Biochemist: The target is the bacterial ribonuclease VapC: MILRFLLDTNIVSAPVSIRPDPEIVRRIEQHAHECAIGAPVWHELVYGCRRLPRGRRRTALEAYLEEVVRASFPILAYDEAAAAWHGAERARLEELGAAAPYVDGQIAAIARTKGLTLVTANTKDFTRFSELDVEDWSRRRRR

The starting minibinder is: NDDEDYTVEVELADENGEIRLYVYGVRVDEKMKAKVIAAVLDGKPSDLNLSKFQQFVILFAILN

The predicted pose of the binder on its target:
Amino acid sequence: MILRFLLDTNIVSAPVSIRPDPEIVRRIEQHAHECAIGAPVWHELVYGCRRLPRGRRRTALEAYLEEVVRASFPILAYDEAAAAWHGAERARLEELGAAAPYVDGQIAAIARTKGLTLVTANTKDFTRFSELDVEDWSRRRRR
Amino acid sequence: NDDEDYTVEVELADENGEIRLYVYGVRVDEKMKAKVIAAVLDGKPSDLNLSKFQQFVILFAILN
Repeated sequence: MILRFLLDTNIVSAPVSIRPDPEIVRRIEQHAHECAIGAPVWHELVYGCRRLPRGRRRTALEAYLEEVVRASFPILAYDEAAAAWHGAERARLEELGAAAPYVDGQIAAIARTKGLTLVTANTKDFTRFSELDVEDWSRRRRR
Repeated sequence: NDDEDYTVEVELADENGEIRLYVYGVRVDEKMKAKVIAAVLDGKPSDLNLSKFQQFVILFAILN
């Protein structure tokens, strides 16, 4: 399996959102075989699900996480290579006054060190990271 | 508007509004809702010609 894309939380959760962007949904389906998520994204998905009250929506989200997300996408670790890159990058960004949220740095590090394109609806949040390829699959058109 | 064409379409009539749900250009009526709920949440066999991914997209459109 040859991976090309690492999906941010807002992308992998788009199919189950209140008003999903149809272009994001289409591209996930089109590229599913070459997509992965990072363990920090899996953490966010599980947390978001478990904080919902019991009911049909939580049950449906649990099924989505198991039957689509876990079944379709490798979950990539925040490993030694990612941690080393992230530590150096975080120090650089802090000196420039451009610190990022810690989880964004983890996701960026996994994508960068695995040679994957990060897919997110918030591309501007990731422009600060060195040599990171980023795409926006939303209907607002990719550059 | 472009958003309604892709995922959810609210259809308004001149005299009496009727809200209709479309997903992937397919009308999601009460029969389709029941089939998708049964297939995805209750684990029942279905004759839906939809991938598992598509079934979840429809399910969340129903639940939202």

Structural biologist: All the structures and binding outcomes here are computed predictions, not experimental measurements.

Biochemist: What does Asp2Asn + Ile37Leu + Phe56Tyr do to the binder?

Structural biologist: Binder Asp2 has no stable target contact, Ile37 grazes target Arg56, and helix residue Phe56 rests against target Ala63, Tyr64, Glu67 and Val68. The design ranks worse, so the starting sequence remains our template. No reliable pose emerges. Burying a hydroxyl at 56 may be costly, but that mutation isn't tested alone.

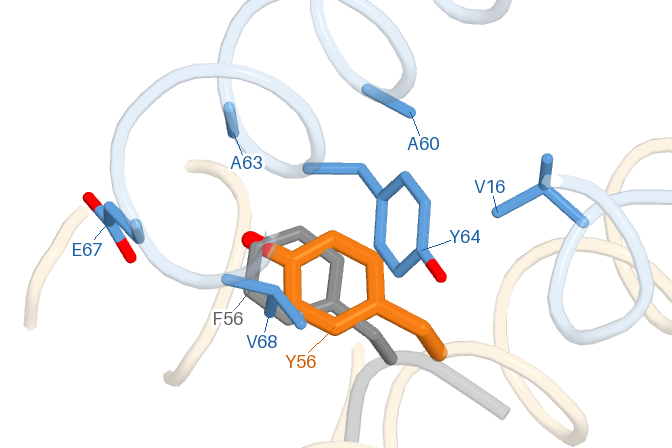
Phe56Tyr near target Tyr64 and Val68, with the old side chain gray, the new one orange and target residues blue. Each close-up shows one of several predicted models, with close polar atoms joined by dashes; the text follows the consensus of the predictions, so the two can differ.

Biochemist: And Ile37Leu + Phe56Tyr + Val57Gln?

Structural biologist: Two mutations recur, joined by one at binder Val57, which touches target Pro15 from the helix. This is predicted to impair binding severely, again without a dependable pose. The steeper drop suggests that polar glutamine suits this nonpolar contact poorly.

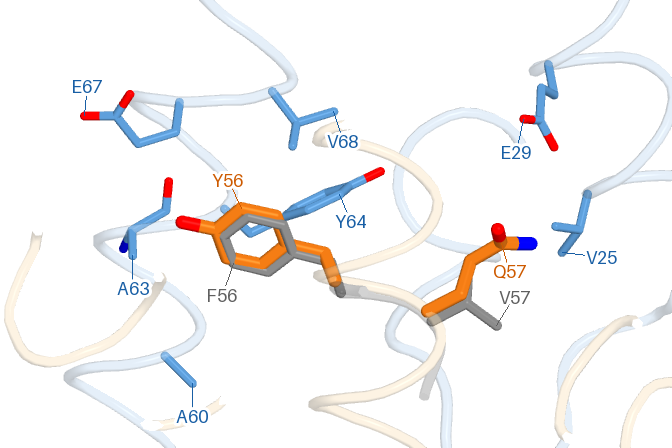
Phe56Tyr + Val57Gln with target Val25, Glu29, Tyr64 and Val68.

Biochemist: What about Asp3Asn + Thr7Leu + Phe60Trp?

Structural biologist: Binder Asp3 skims target Arg139, Thr7 meets target Pro20, and helical Phe60 nestles among target Val16, Arg57, Ala60 and Leu61. The combination is predicted to be deleterious. Tryptophan may be too large for that pocket, though the placement is too uncertain to tell.

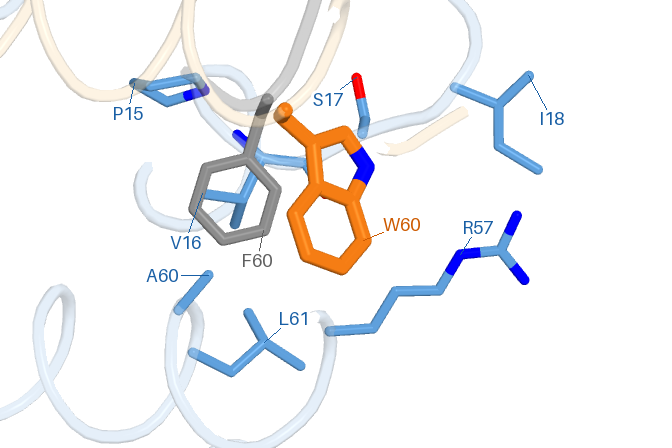
Phe60Trp among target Val16, Arg57, Ala60 and Leu61.

Biochemist: How does Phe53Tyr + Gln54Asp fare?

Structural biologist: In the binder's helix, Phe53 contacts target Pro15, Val25, Ile28 and Glu29, and Gln54 hydrogen-bonds to that glutamate. The pair is predicted to be roughly neutral and isn't kept. Tyr53 touches target Ile28, Glu29 and Val68, while Asp54 puts a like charge beside Glu29. New packing elsewhere, including binder Val57 against target Val25, may offset the repulsion.

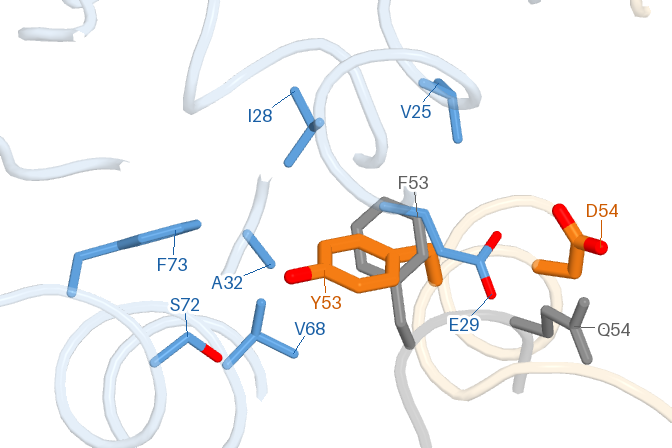
Phe53Tyr + Gln54Asp beside target Ile28, Glu29 and Val68.

Biochemist: And Glu4Asp + Leu63Tyr?

Structural biologist: Binder Glu4, on the first strand, has no regular partner, while helical Leu63 lightly touches target Arg56, Arg57 and Ala60. This is predicted to weaken binding. Without a trustworthy pose, the contacts can't say why.

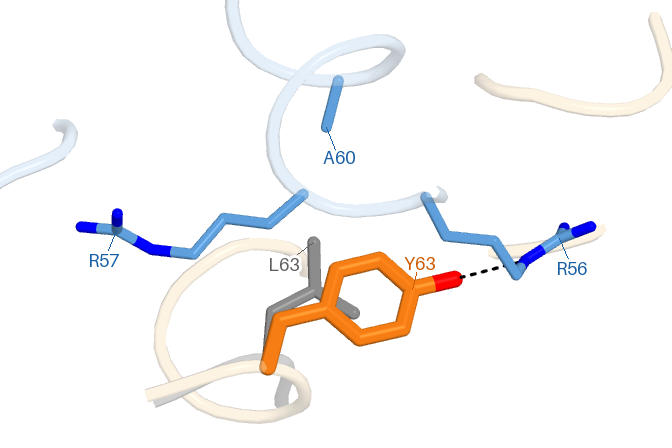
Leu63Tyr near target Arg56, Arg57 and Ala60.

Biochemist: What happens with Asn49Lys + Phe56Val?

Structural biologist: Binder loop residue Asn49 makes no lasting contact, and Phe56 covers the patch around target Tyr64. The design ranks better and becomes the template. Lys49 also lacks a partner, Val56 retains only Tyr64, and binder Lys52 gains packing against target Glu67 and Val68. That may compensate for the lost ring, but neither mutation can be credited alone.

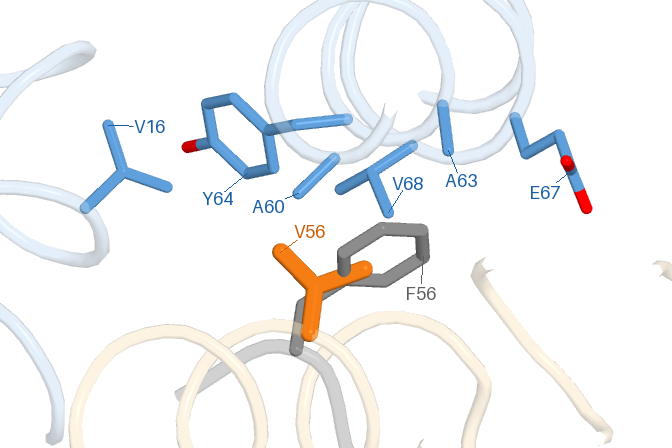
Phe56Val facing target Ala63, Tyr64, Glu67 and Val68.

Biochemist: On that template, what does Glu4Met + Leu63Glu do?

Structural biologist: Binder Glu4 is still unengaged, and Leu63 now leans on target Arg56. This is predicted to be strongly deleterious, with no credible pose. Glutamate might seem a natural partner for arginine, but leucine's nonpolar packing may matter more.

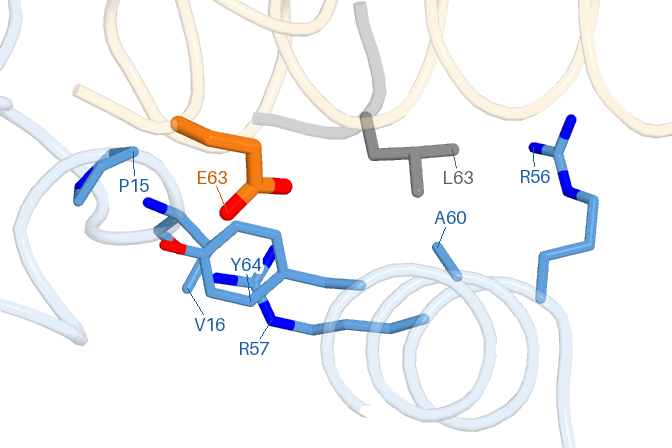
Leu63Glu, overlaid on the earlier design's pose, near target Arg56, Arg57 and Ala60.

Biochemist: And Tyr24Arg + Gln54Arg?

Structural biologist: Binder Tyr24, on the second strand, brushes target Val25 and Glu29, and Gln54 hydrogen-bonds to Glu29. The design ranks worse. The binder shifts, Arg24 finds no stable partner, and Arg54 forms a salt bridge with target Glu29. An exposed charge pair may gain too little to offset the other changes.

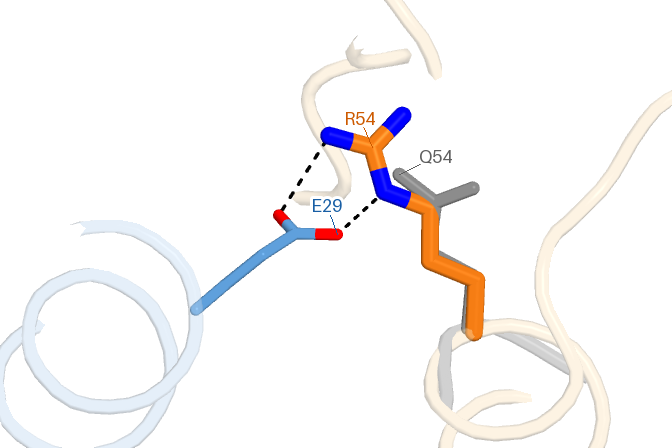
Gln54Arg beside target Glu29.

Biochemist: What about Tyr24His + Asn64Tyr?

Structural biologist: Binder Tyr24 is marginal, but terminal Asn64 hydrogen-bonds to target Arg57 and the Ser17 backbone while touching Ile18. The pair is predicted to impair binding. His24 makes no steady contact, and Tyr64 lies against target Ile18 and Arg57 without either hydrogen bond, a plausible cost.

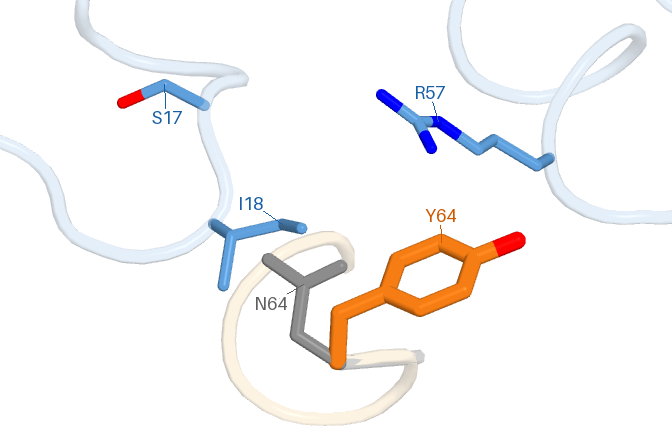
Asn64Tyr with target Ser17, Ile18 and Arg57.

Biochemist: How does Ala38Ser + Val56Phe compare?

Structural biologist: Binder Ala38, on the third strand, has no stable contact, and Val56 touches only target Tyr64. This is predicted to strengthen binding greatly and becomes the template. Ser38 stays unengaged, while the restored Phe56 reaches target Ala63, Tyr64 and Val68. The pose changes: binder Glu11 gains target Pro22 and Arg139, binder Ala13 meets target Arg26, and binder Leu41 loses its packing. Both the ring and the repositioning may help, but the mutations' effects aren't separated.

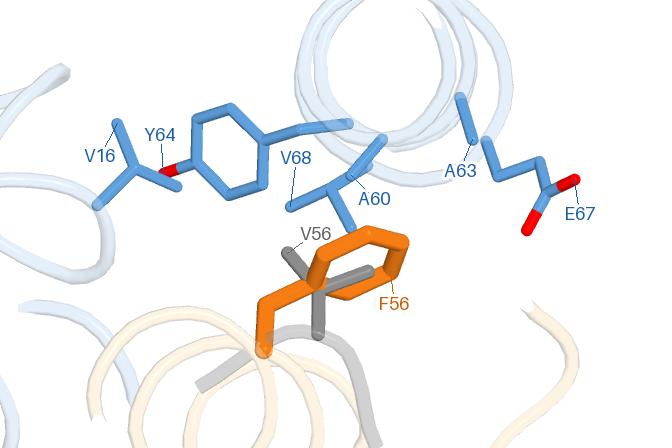
Val56Phe facing target Ala63, Tyr64 and Val68.

Biochemist: What follows from Glu11Gln + Gly17Met?

Structural biologist: On the binder's strands, Glu11 touches target Pro22 and forms a salt bridge with Arg139, while Gly17 grazes target Glu23 and Arg26. The design ranks far worse. Neither new residue holds a contact, and the binder moves. Losing the charge pair or adding bulk at 17 could dislodge these strands.

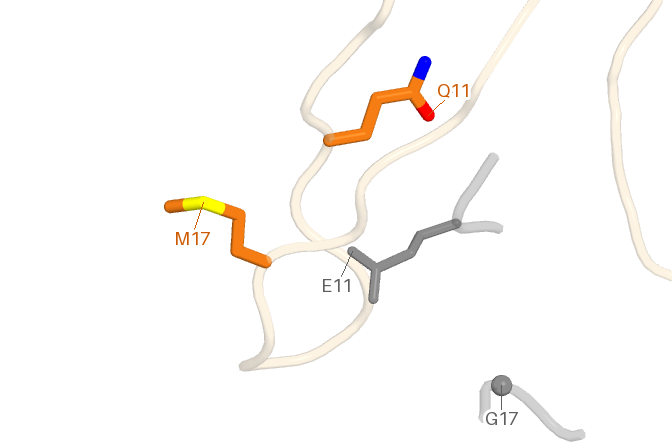
Glu11Gln + Gly17Met, with the old binder overlaid on the new pose and no target residue close enough to draw.

Biochemist: And Lys52His + Phe56Ile + Leu63Tyr?

Structural biologist: Along the binder's helix, Lys52 touches target Val68 and hydrogen-bonds to Ser72, Phe56 covers the target's Tyr64 patch, and Leu63 meets target Arg56. This is predicted to weaken binding. His52 hardly reaches the target, although Ile56 contacts target Pro15, Tyr64 and Val68, and Tyr63 spans target Arg56, Arg57 and Ala60. That packing may not repay the lost hydrogen bond and a broken salt bridge between binder Lys33 and target Glu67.

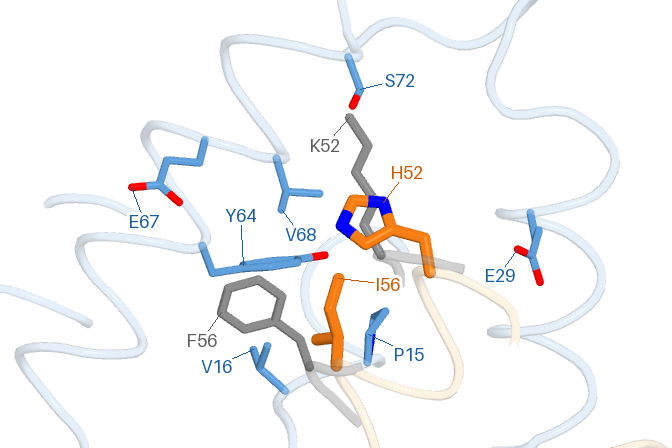
Lys52His + Phe56Ile near target Pro15, Tyr64, Val68 and Ser72.

Biochemist: What about Ser51Lys + Phe53Tyr + Phe56Met?

Structural biologist: Binder Ser51, just before the helix, hydrogen-bonds to target Glu29. Phe53 sits among target Ile28, Glu29, Ala32, Val68 and Phe73, with Phe56 on its neighboring patch. The set is predicted to be highly deleterious. Lys51 loses the hydrogen bond, and Met56 keeps only target Tyr64. Tyr53 gains hydrogen bonds to target Glu29 and Ser72 but leaves Ala32 and Phe73. Reduced nonpolar packing may outweigh those new bonds.

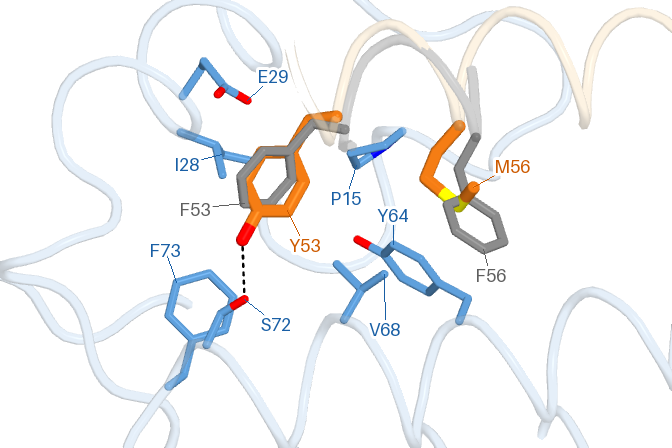
Phe53Tyr + Phe56Met with target Ile28, Glu29, Tyr64 and Ser72.

Biochemist: How does Gln54His + Asn64Trp do?

Structural biologist: Here binder Gln54 rests against target Glu29, and Asn64 bonds to target Ser17 and Arg57. The design ranks worse. His54 hydrogen-bonds to Glu29, while Trp64 trades asparagine's bonds for one to the target's Val16 backbone. As with tyrosine, a large ring may be a poor substitute for that compact amide.

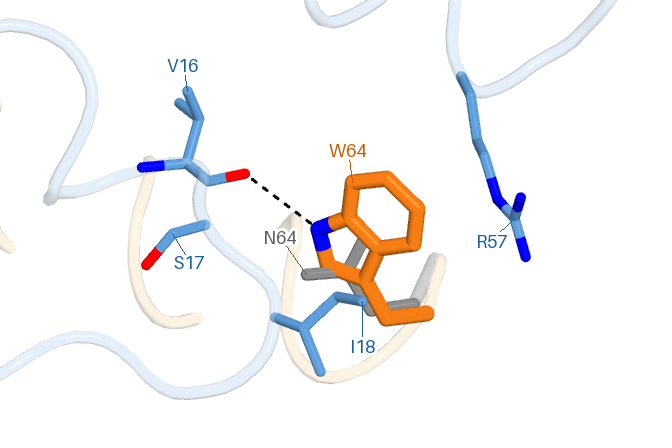
Asn64Trp beside target Val16, Ser17, Ile18 and Arg57.

Biochemist: And Phe60Tyr + Asn64Leu?

Structural biologist: Binder Phe60 occupies the target's Val16, Arg57, Ala60 and Leu61 pocket, next to Asn64's hydrogen bonds. The pair is predicted to impair binding. Tyr60 retains just target Val16 and Ala60, and Leu64 just target Ile18. The hydroxyl may fit poorly, and leucine's side chain cannot hydrogen-bond.

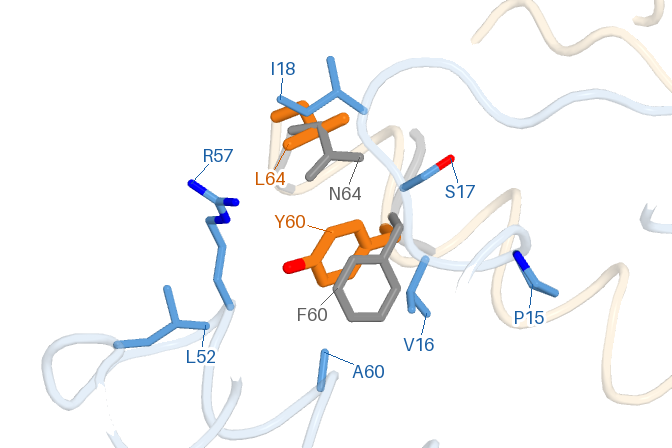
Phe60Tyr + Asn64Leu near target Val16, Ile18, Arg57 and Ala60.

Biochemist: What does Ile37Glu + Lys44Glu + Gln55Ile do?

Structural biologist: These binder residues lie in a strand, a loop and the helix, respectively, none with a persistent target contact. The design is predicted to improve binding and becomes the template. The replacements make no steady contacts either, although binder Met32 gains target Ala60. Overall charge or conformational preferences could matter, but the contacts don't really explain it.

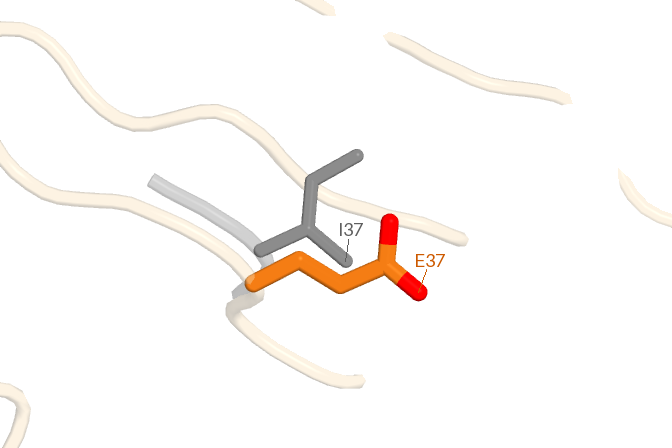
Ile37Glu, with no target residue near enough to draw.

Biochemist: What about Leu12Gly + Ala13Gly?

Structural biologist: On the binder's first strand, Leu12 skims target Pro22 and Ala13 touches target Arg26. This ranks much worse. Neither glycine holds a contact, the pose moves, and binder Glu11 loses its salt bridge to target Arg139. Consecutive glycines probably loosen the strand.

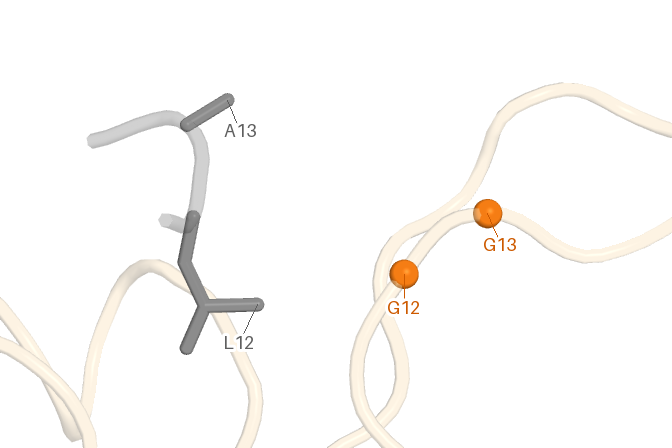
Leu12Gly + Ala13Gly, with the old binder overlaid on the new pose and no target residue within drawing range.

Biochemist: And Gln54Arg + Leu63Glu?

Structural biologist: Binder Gln54 hydrogen-bonds to target Glu29, and Leu63 lies against target Arg56. This is predicted to weaken binding sharply, leaving no reliable pose. Both designs containing Glu63 fall steeply, which casts suspicion on it, though it never appears alone.

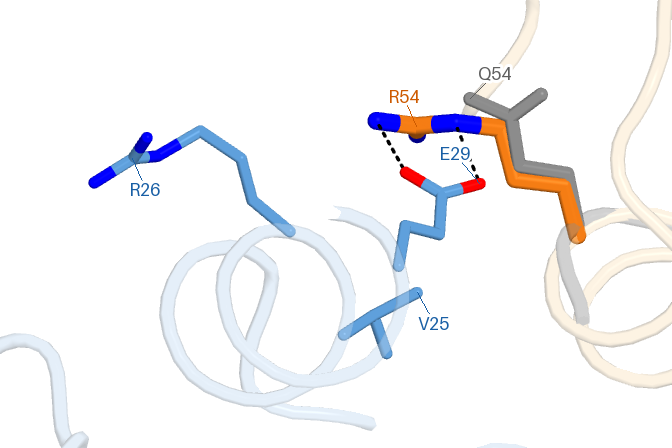
Gln54Arg near target Val25, Arg26 and Glu29.

Biochemist: Which design ranks best overall?

Structural biologist: The template carrying Ile37Glu + Ala38Ser + Lys44Glu + Asn49Lys + Gln55Ile ranks far better than the start and has a confidently predicted interface. None of those residues steadily contacts the target, so their influence is presumably indirect. Its sequence is: NDDEDYTVEVELADENGEIRLYVYGVRVDEKMKAKVESAVLDGEPSDLKLSKFQIFVILFAILN

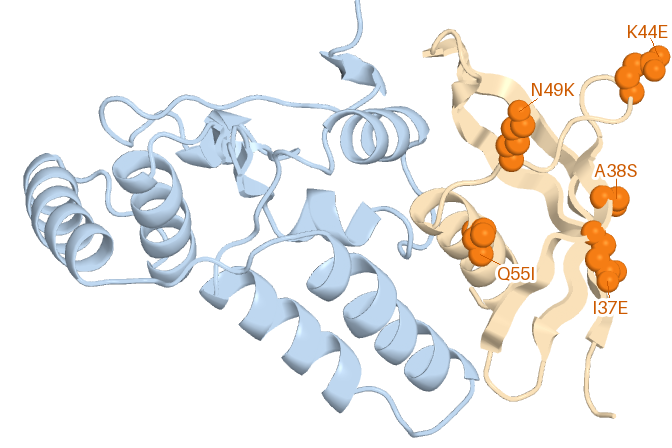
The final complex, with the target pale blue, the binder pale orange and side chains that differ from the start as orange spheres.

Biochemist: So what does this target want from a binder?

Structural biologist: The predictions favor a helix with a nonpolar face: Phe53 against target Ile28, Ala32 and Phe73, Phe56 against target Ala63, Tyr64 and Val68, and Phe60 against target Val16, Ala60 and Leu61. Binder Lys52, Val57 and Leu63 extend that packing. There is some latitude, since Tyr53 appears in a neutral design and Val56 in an improved one.

Around that face, they favor compact, uncharged hydrogen-bonding groups: binder Ser51 and Gln54 for target Glu29, and binder Asn64 for target Ser17 and Arg57. On the binder's strands, acidic Glu11 pairs with target Arg139, basic Lys33 pairs with target Glu67, and nonpolar Met32 covers target Arg56, Thr59 and Ala60.

They disfavor designs with tyrosine at binder position 56, glutamine at 57, larger rings at 60, arginine at 54, glutamate or tyrosine at 63, bulky replacements at 64, a lost charge at 11, or glycines at 12 and 13. Because the mutations come in groups, each single-position preference remains an inference.